Shaping an antibody against an acidic patch on an Lrp/AsnC domain

How can a binder grip a surface crowded with carboxylates, where an arginine and a few hydrophobic side chains sit among the acids? Charged groups give up water reluctantly, so burying them usually calls for well-placed partners. This is the problem posed by a helix-and-loop site on the Lrp/AsnC ligand binding domain-containing protein of Tateyamaria omphalii.

Target sequence: MTTCVFIQIRCRPGSTYKVAEEIALREIHSELYSTSGDYDLLTKVYIPEGQDVGKYINDELLDIEGIERSLTTMTFKVF

Starting antibody Fv: VH: EVKLQESGGGLVQPGGSLKLSCATSGFNIEEANLYWVRQTPEKRLEWVAYIVYVFGYIYYPDTVKGRFTISRDNAKNTLYLQMSRLKSEDTAMYYCARFLFPYNRSYWGQGTTVTVSS VL: DIVLTQSPSSLSASLGDTITITCHASQNVNNRLSWYQQKPGNIPKLLIYKASNLQTGVPSRFSGSGSGTGFTLTISSLQPEDIATYYCQQSRQSPRTFGGGTKLEIK

Here is the predicted structure of the unmutated complex.
Amino acid sequence: MTTCVFIQIRCRPGSTYKVAEEIALREIHSELYSTSGDYDLLTKVYIPEGQDVGKYINDELLDIEGIERSLTTMTFKVF
Amino acid sequence: EVKLQESGGGLVQPGGSLKLSCATSGFNIEEANLYWVRQTPEKRLEWVAYIVYVFGYIYYPDTVKGRFTISRDNAKNTLYLQMSRLKSEDTAMYYCARFLFPYNRSYWGQGTTVTVSS
Amino acid sequence: DIVLTQSPSSLSASLGDTITITCHASQNVNNRLSWYQQKPGNIPKLLIYKASNLQTGVPSRFSGSGSGTGFTLTISSLQPEDIATYYCQQSRQSPRTFGGGTKLEIK
């Protein structure tokens, strides 16, 4: 019932810790990591039952100041 | 069943120190963001410290930075605010609080009064 | 920090009136604006979240509107138990900030 997604977040230069702090203050993530490469943060989010995944992420996460882009990876099954 | 209860307030002279406690129950303090908020005699609400459990990040506004220290004792389920070099403008009701987003809930203790006067 | 400016700072009204309280944010907060009520001697209580959503157990005579930088709390059919100080709070970004408060009295 609850959908699990992983979201990679690219932050404006110098904004990564402020973005991470805001994610943590919203308490919508289950896991949050800094990462190397083209993205700066990786967060695991459980989408509440009955919510549109795209709308929930847009409404609850992507309005944070300092996010330049994001990539959401849906999950379907744990092996 | 989330409960917060402050203690340790009192009358203190300027330059003095005081340590506030906030007993918590109904949640895992180690995985919680926690706040100290004060309300001045003029009824303004101001936060004075918070701790973000991710990274262990601690924030203080400039008005208290260097004078106040937030900490927690996970074994005792207790949040602390150590206040030093107190000023008359620190006189307030001090609340311990937990805000839960996305559940749109706030939990506040009943407050403990700190009075700084000579 | 995002500064919230409430207007008016105090207000006196009669039972049955409809009143409005405004909150102006120094930066765009989208819809991440909450309203709290603090009755004398009590702790603050959440009334409205995300600008316009009524919290469970709050009477429907309370409503909120606005987005971006301008927000309004409306109380219709004013009751004696509505004597309180009302605060707005933004949760768009860190640090969270409060408005200066609006004291409501019933004359």

All structures and binding effects here come from computation, not experiment. Binder residues carry H: or L: for the heavy or light chain, numbered sequentially along each, and target residues have no prefix. Each round makes replacements in the parent, the best design so far.

What happens to binding in the variant with H:F101K and L:R92D?

Result: It likely goes down, and the parent stays. In CDR-H3, H:Phe101 only grazes Arg26, while lysine lies against Ile28, forms a salt bridge with Glu60 and bonds backbone to backbone with Glu27. In CDR-L3, however, aspartate loses the bonds from L:Arg92 to Glu65 and the Asp63 backbone. An acid may be unwelcome beside these acids, but the pose also shifts, so the cause is uncertain.

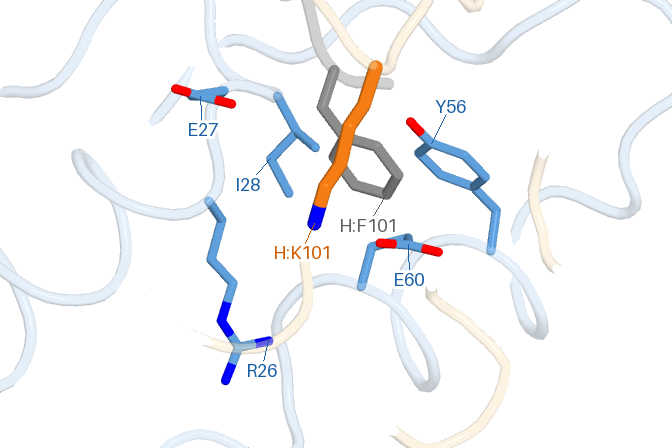
H:F101K near Arg26, Glu27, Ile28 and Glu60, with the old binder laid onto the new pose, the old side chain gray, the new one orange and target residues blue. Dashes in these pictures mark polar contacts in a single prediction; the text counts only contacts that most of the models share.

How do H:V54D, H:L100R and L:R92K together change affinity for the target?

Result: They probably raise it, and this variant becomes the parent. In CDR-H2, aspartate keeps the contact H:Val54 has with Ala24 and adds a hydrogen bond to His29. H:Leu100 hardly reaches Glu27, whereas arginine forms a salt bridge with it. L:Lys92 gives up the Glu65 bridge but keeps the Asp63 backbone bond, and its own backbone bonds to Arg26. Better polar pairing plausibly helps, though no single replacement can take the credit.

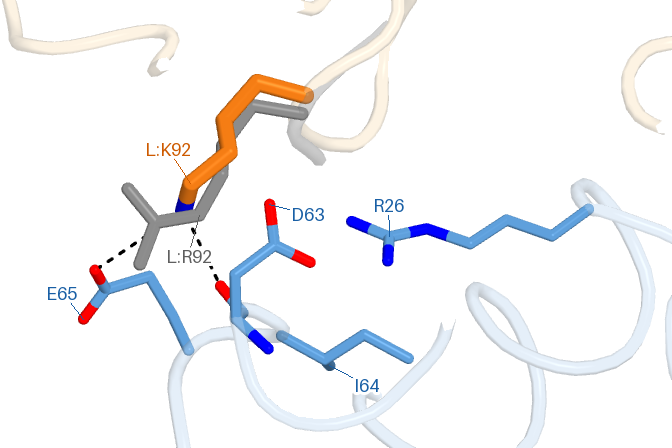
L:R92K with Arg26, Asp63, Ile64 and Glu65.

Is the combination of H:Y35F, H:Y50R and L:S91A positive, negative or null for affinity?

Result: Negative, most likely, so it is dropped. The new side chains at H:35, in CDR-H1, and H:50, in CDR-H2, rest on Leu25 as the tyrosines do, and H:Arg50 adds a salt bridge to Glu21. L:91 remains marginal, while L:Ser94 loses its backbone bond to Glu22. Perhaps the new bridge does not repay the cost of holding a charge against Leu25.

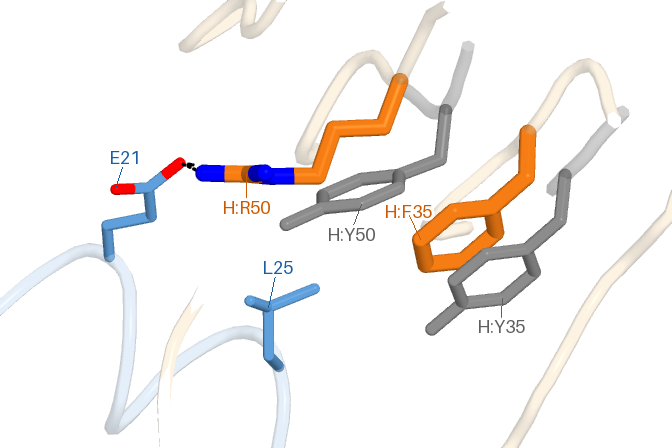
H:Y50R and H:Y35F with Glu21 and Leu25.

Do H:Y50F, H:D54G and H:F101W reduce binding to the target?

Result: Yes, they are predicted to reduce it, and the parent stays. H:Phe50 still covers Leu25, and H:Trp101 merely brushes Leu25 and Arg26, as phenylalanine does. The clearest change is at H:54, where glycine abandons Ala24 and His29. That loss, or a floppier loop, could be responsible, but it is not tested alone.

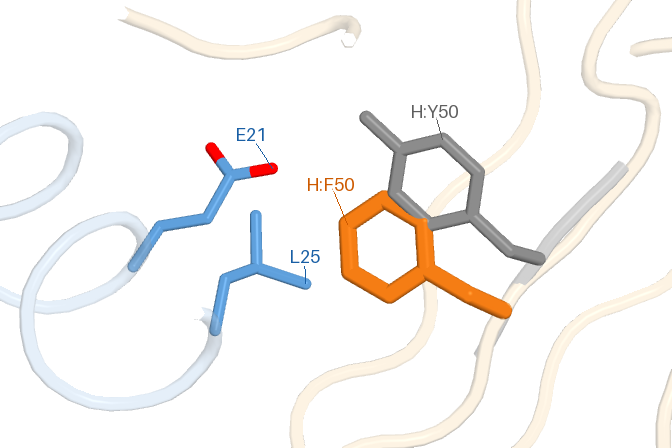
H:Y50F with Glu21 and Leu25.

Would swapping the parent for the variant with L:K92W and L:R96T improve our hit?

Result: No, a large setback is predicted, and both are discarded. In the parent, L:Lys92 holds Asp63 and Arg26, while L:Arg96 pairs with Glu22 and leans on Leu25. The variant yields no reliable pose, so its contacts cannot be read. Removing both CDR-L3 charges while reshaping both side chains may disrupt the fit.

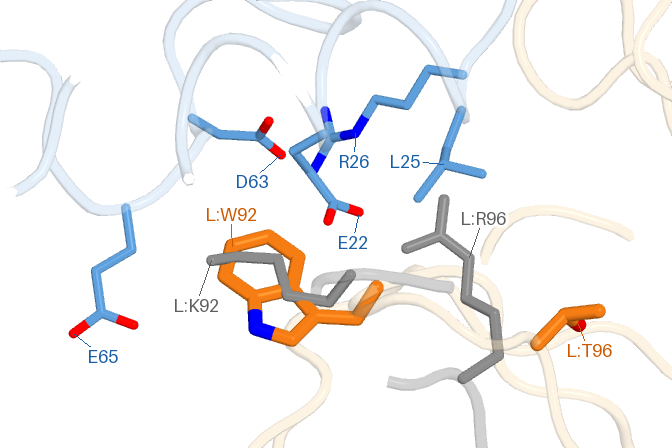
L:K92W and L:R96T with Glu22, Leu25, Arg26, Asp63 and Glu65.

Which bin does L:N30E belong in: stronger binder, weaker binder or no change?

Result: Weaker binder, by prediction, so asparagine stays. L:Asn30, in CDR-L1, hydrogen-bonds to Asp63, and glutamate puts a negative charge against that same carboxylate. L:Lys92 now forms a salt bridge with Asp63 but also comes close to Arg26. Trading a hydrogen bond for repulsion is the likely cost.

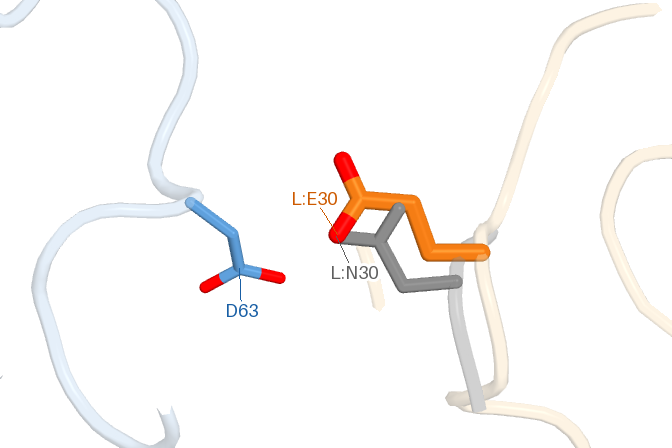
L:N30E with Asp63.

What happens to binding in the H:P102K variant?

Result: It likely goes up, making this the new parent. H:Pro102 lies against Arg26, Glu27 and Ile28. Lysine concentrates on Glu27, touching it and bonding to it through the backbone. H:Phe101 also gains a backbone bond to Glu27, and H:Arg100 settles against it. The lysine forms no salt bridge, so the benefit may come from freeing CDR-H3 of proline's rigid ring.

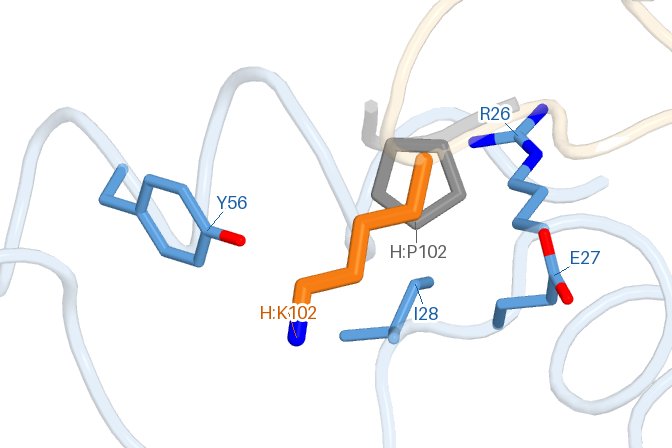
H:P102K with Arg26, Glu27, Ile28 and Tyr56.

How do H:F55W and L:R96Y change affinity for the target?

Result: They probably raise it, and both are carried forward. H:Phe55 touches Ala20 and Leu32, while the broader tryptophan spreads along the helix over Ala20, Glu21 and Ala24. L:Tyr96 replaces arginine's salt bridge to Glu22 with a hydrogen bond, keeps the Leu25 contact and removes a positive charge near Arg26. L:Ser94 gains bonds to Lys18 and Glu22. Wider coverage and less repulsion could both contribute.

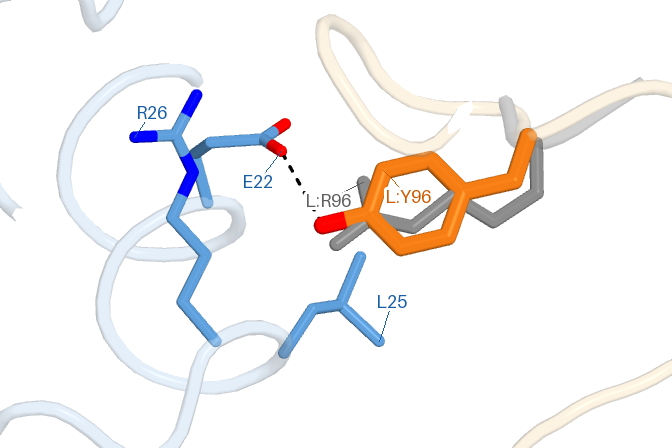
L:R96Y with Glu22, Leu25 and Arg26.

Is L:Q93S positive, negative or null for affinity?

Result: Null, most likely, and the parent stays. L:Gln93 only skims Glu22 and Glu65, and serine skims Glu22, so there seems little to lose at this CDR-L3 position.

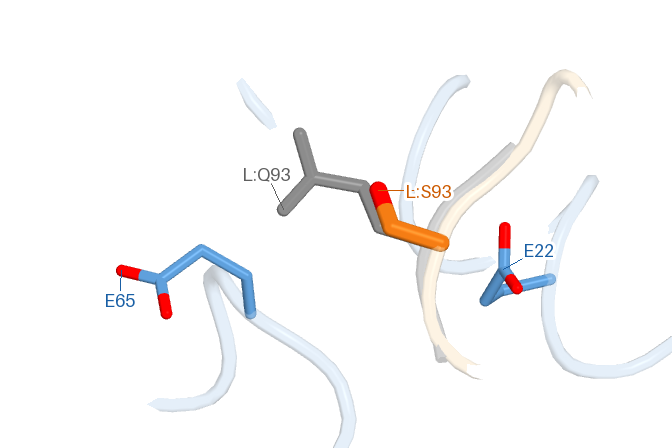
L:Q93S with Glu22 and Glu65.

Does H:V52L reduce binding to the target?

Result: No, binding is expected to hold, though valine is kept. Both side chains meet Leu25 from CDR-H2, and the longer leucine also reaches Glu21. Extra hydrocarbon beside an acid apparently adds little.

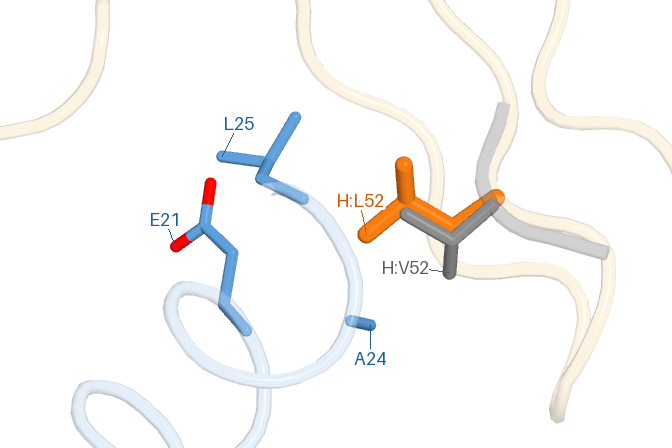
H:V52L with Glu21, Ala24 and Leu25.

Would swapping the parent for the variant with H:V52L, H:Y103S and L:Q93S improve our hit?

Result: No, it is predicted to be a lateral change and is not adopted. H:Leu52 again adds Glu21 to its Leu25 contact, L:Ser93 stays peripheral, and neither residue at H:103 engages the target steadily. H:Phe101 loses its backbone bond to Glu27, which suggests that this bond is dispensable.

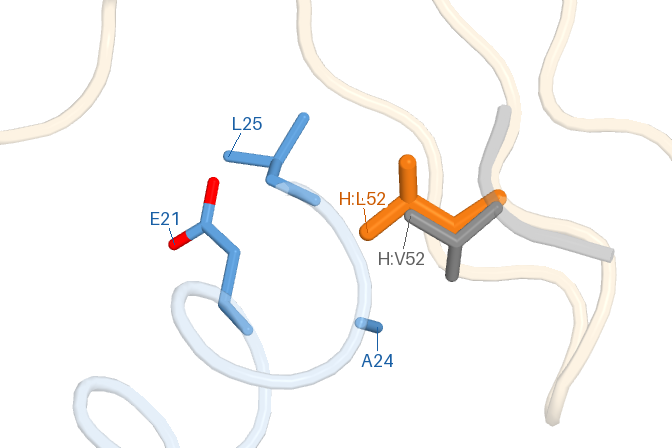
H:V52L with Glu21, Ala24 and Leu25.

Which bin does L:R32G belong in: stronger binder, weaker binder or no change?

Result: Weaker binder, as modelled, so arginine stays. From CDR-L1, L:Arg32 forms salt bridges with Glu60 and Asp63, bonds to the Asp59 backbone and lies against Arg26. Glycine does none of this, and H:Tyr50 also loses a hydrogen bond to Glu21. Pairing with the acids appears to outweigh any repulsion from Arg26.

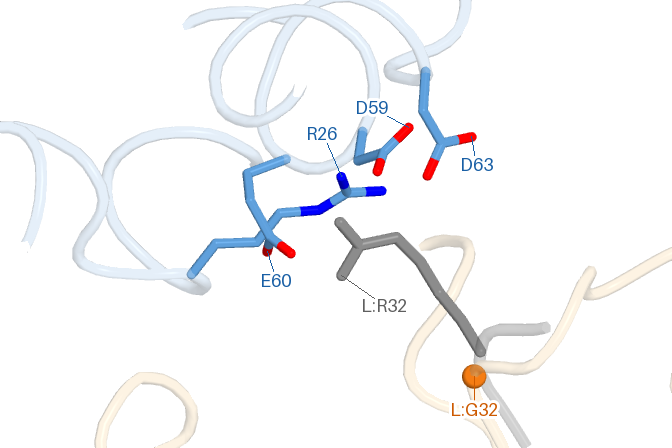
L:R32G with Arg26, Asp59, Glu60 and Asp63.

What happens to binding in the variant with H:V52L and H:Y53K?

Result: It likely stays put, and so does the parent. Leucine preserves the Leu25 contact, while lysine, like H:Tyr53, only grazes His29 and finds no acidic partner. H:Asp54 gains contact with Ala24 as H:Trp55 loses Glu21.

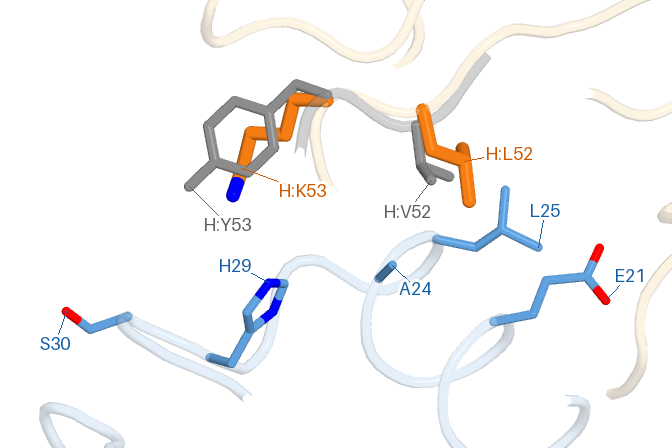
H:V52L and H:Y53K with Glu21, Ala24, Leu25 and His29.

How does H:Y50L change affinity for the target?

Result: It probably leaves it about unchanged, and tyrosine is kept. H:Tyr50 bonds to Glu21 and covers Leu25, yet leucine makes no lasting contact. H:Tyr35 also leaves Leu25, and the bonds from H:Asn33 to Ala24 and H:Asp54 to His29 disappear. New contacts may compensate: H:Asn33 meets Leu25, H:Val52 meets Glu21 and H:Tyr53 meets Ala24.

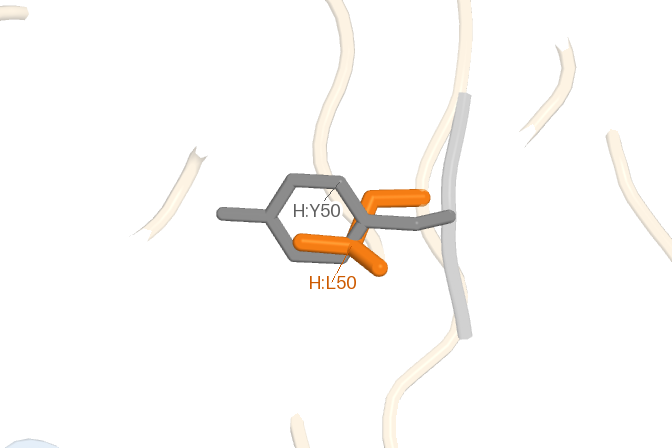
H:Y50L, with the old binder laid onto the new pose and no target residue near enough to draw.

Is the pair H:V52L and L:Q93S positive, negative or null for affinity?

Result: Null, most likely, as each is alone, and the parent stays. Leucine adds Glu21 to valine's Leu25 contact, and serine remains at the fringe near Lys18 and Glu22. L:Tyr96 stops resting against Glu22, at no evident cost.

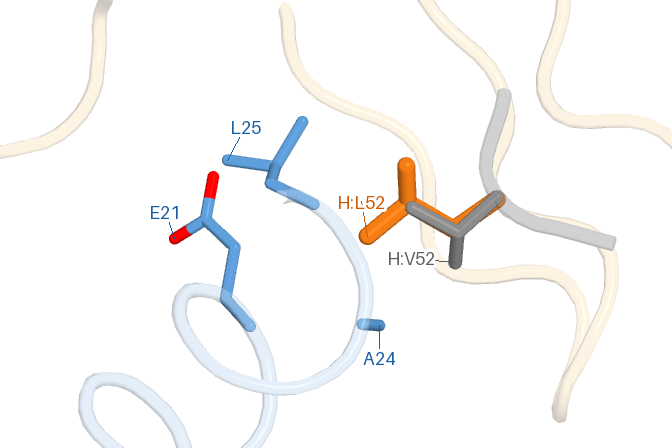
H:V52L with Glu21, Ala24 and Leu25.

Do H:R100A and L:Y96F reduce binding to the target?

Result: Yes, a large reduction is predicted, and both are rejected. Alanine cannot keep the salt bridge from H:Arg100 to Glu27. Phenylalanine still touches Leu25 but, lacking the hydroxyl, loses Glu22. The backbone bonds from H:Phe101 to Glu27 and L:Ser94 to Lys18 also go, and new bonds from H:Asn33 to Glu27 do not rescue the design. Taking partners from both glutamates probably explains the drop, though their shares are unknown.

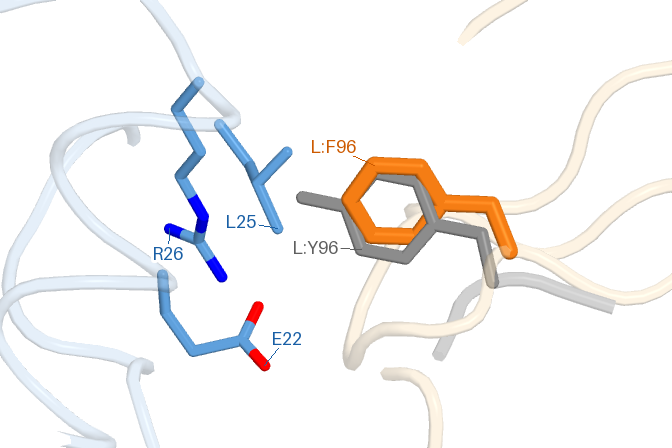
L:Y96F with Glu22, Leu25 and Arg26.

Would swapping the parent for the H:G56D variant improve our hit?

Result: No, a lateral change is expected, and glycine stays. Neither residue at this CDR-H2 position has a steady target contact, so the added acid presumably sits too far away to matter.

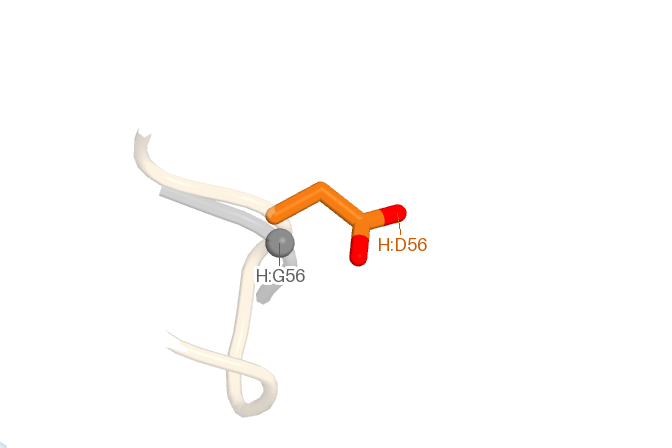
H:G56D, with no target residue near enough to draw.

The best design overall carries H:V54D, H:F55W, H:L100R, H:P102K, L:R92K and L:R96Y. It is predicted to bind far better than the start, with a confidently modelled interface.

Its sequence: VH: EVKLQESGGGLVQPGGSLKLSCATSGFNIEEANLYWVRQTPEKRLEWVAYIVYDWGYIYYPDTVKGRFTISRDNAKNTLYLQMSRLKSEDTAMYYCARFRFKYNRSYWGQGTTVTVSS VL: DIVLTQSPSSLSASLGDTITITCHASQNVNNRLSWYQQKPGNIPKLLIYKASNLQTGVPSRFSGSGSGTGFTLTISSLQPEDIATYYCQQSKQSPYTFGGGTKLEIK

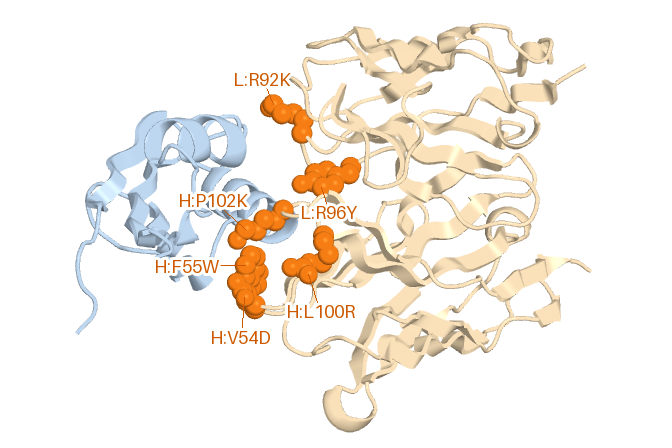
The whole final complex, with the target pale blue, the binder pale orange and side chains that differ from the start as orange spheres.

So what does this target want from a binder? The predictions favor well-placed partners for its acids. On the light chain, these are arginine at L:32 for Glu60 and Asp63, and a neutral hydrogen-bond donor at L:30 for Asp63, each supported by a single replacement. L:Lys50 also pairs with Glu60, and L:Lys92 reaches Asp63 and, in the best design, Glu65. On the heavy chain, they favor arginine at H:100 for Glu27 and lysine over proline at H:102.

Along the helix, they favor uncharged side chains around Leu25, tryptophan at H:55 over Ala20 and Ala24, and hydroxyls at L:94 and L:96 for Glu22, with aspartate at H:54 for the neighboring His29. Support for these, and for H:100 and L:92, is less direct, since it rests on grouped replacements or contacts alone. H:52, H:53, H:56, H:103 and L:93 tolerate the replacements tried, and H:50 accepts leucine.

The predictions argue against placing acids near Asp63, removing the side chain at L:32, stripping partners from Glu22 and Glu27 together, or assuming that any added salt bridge will help.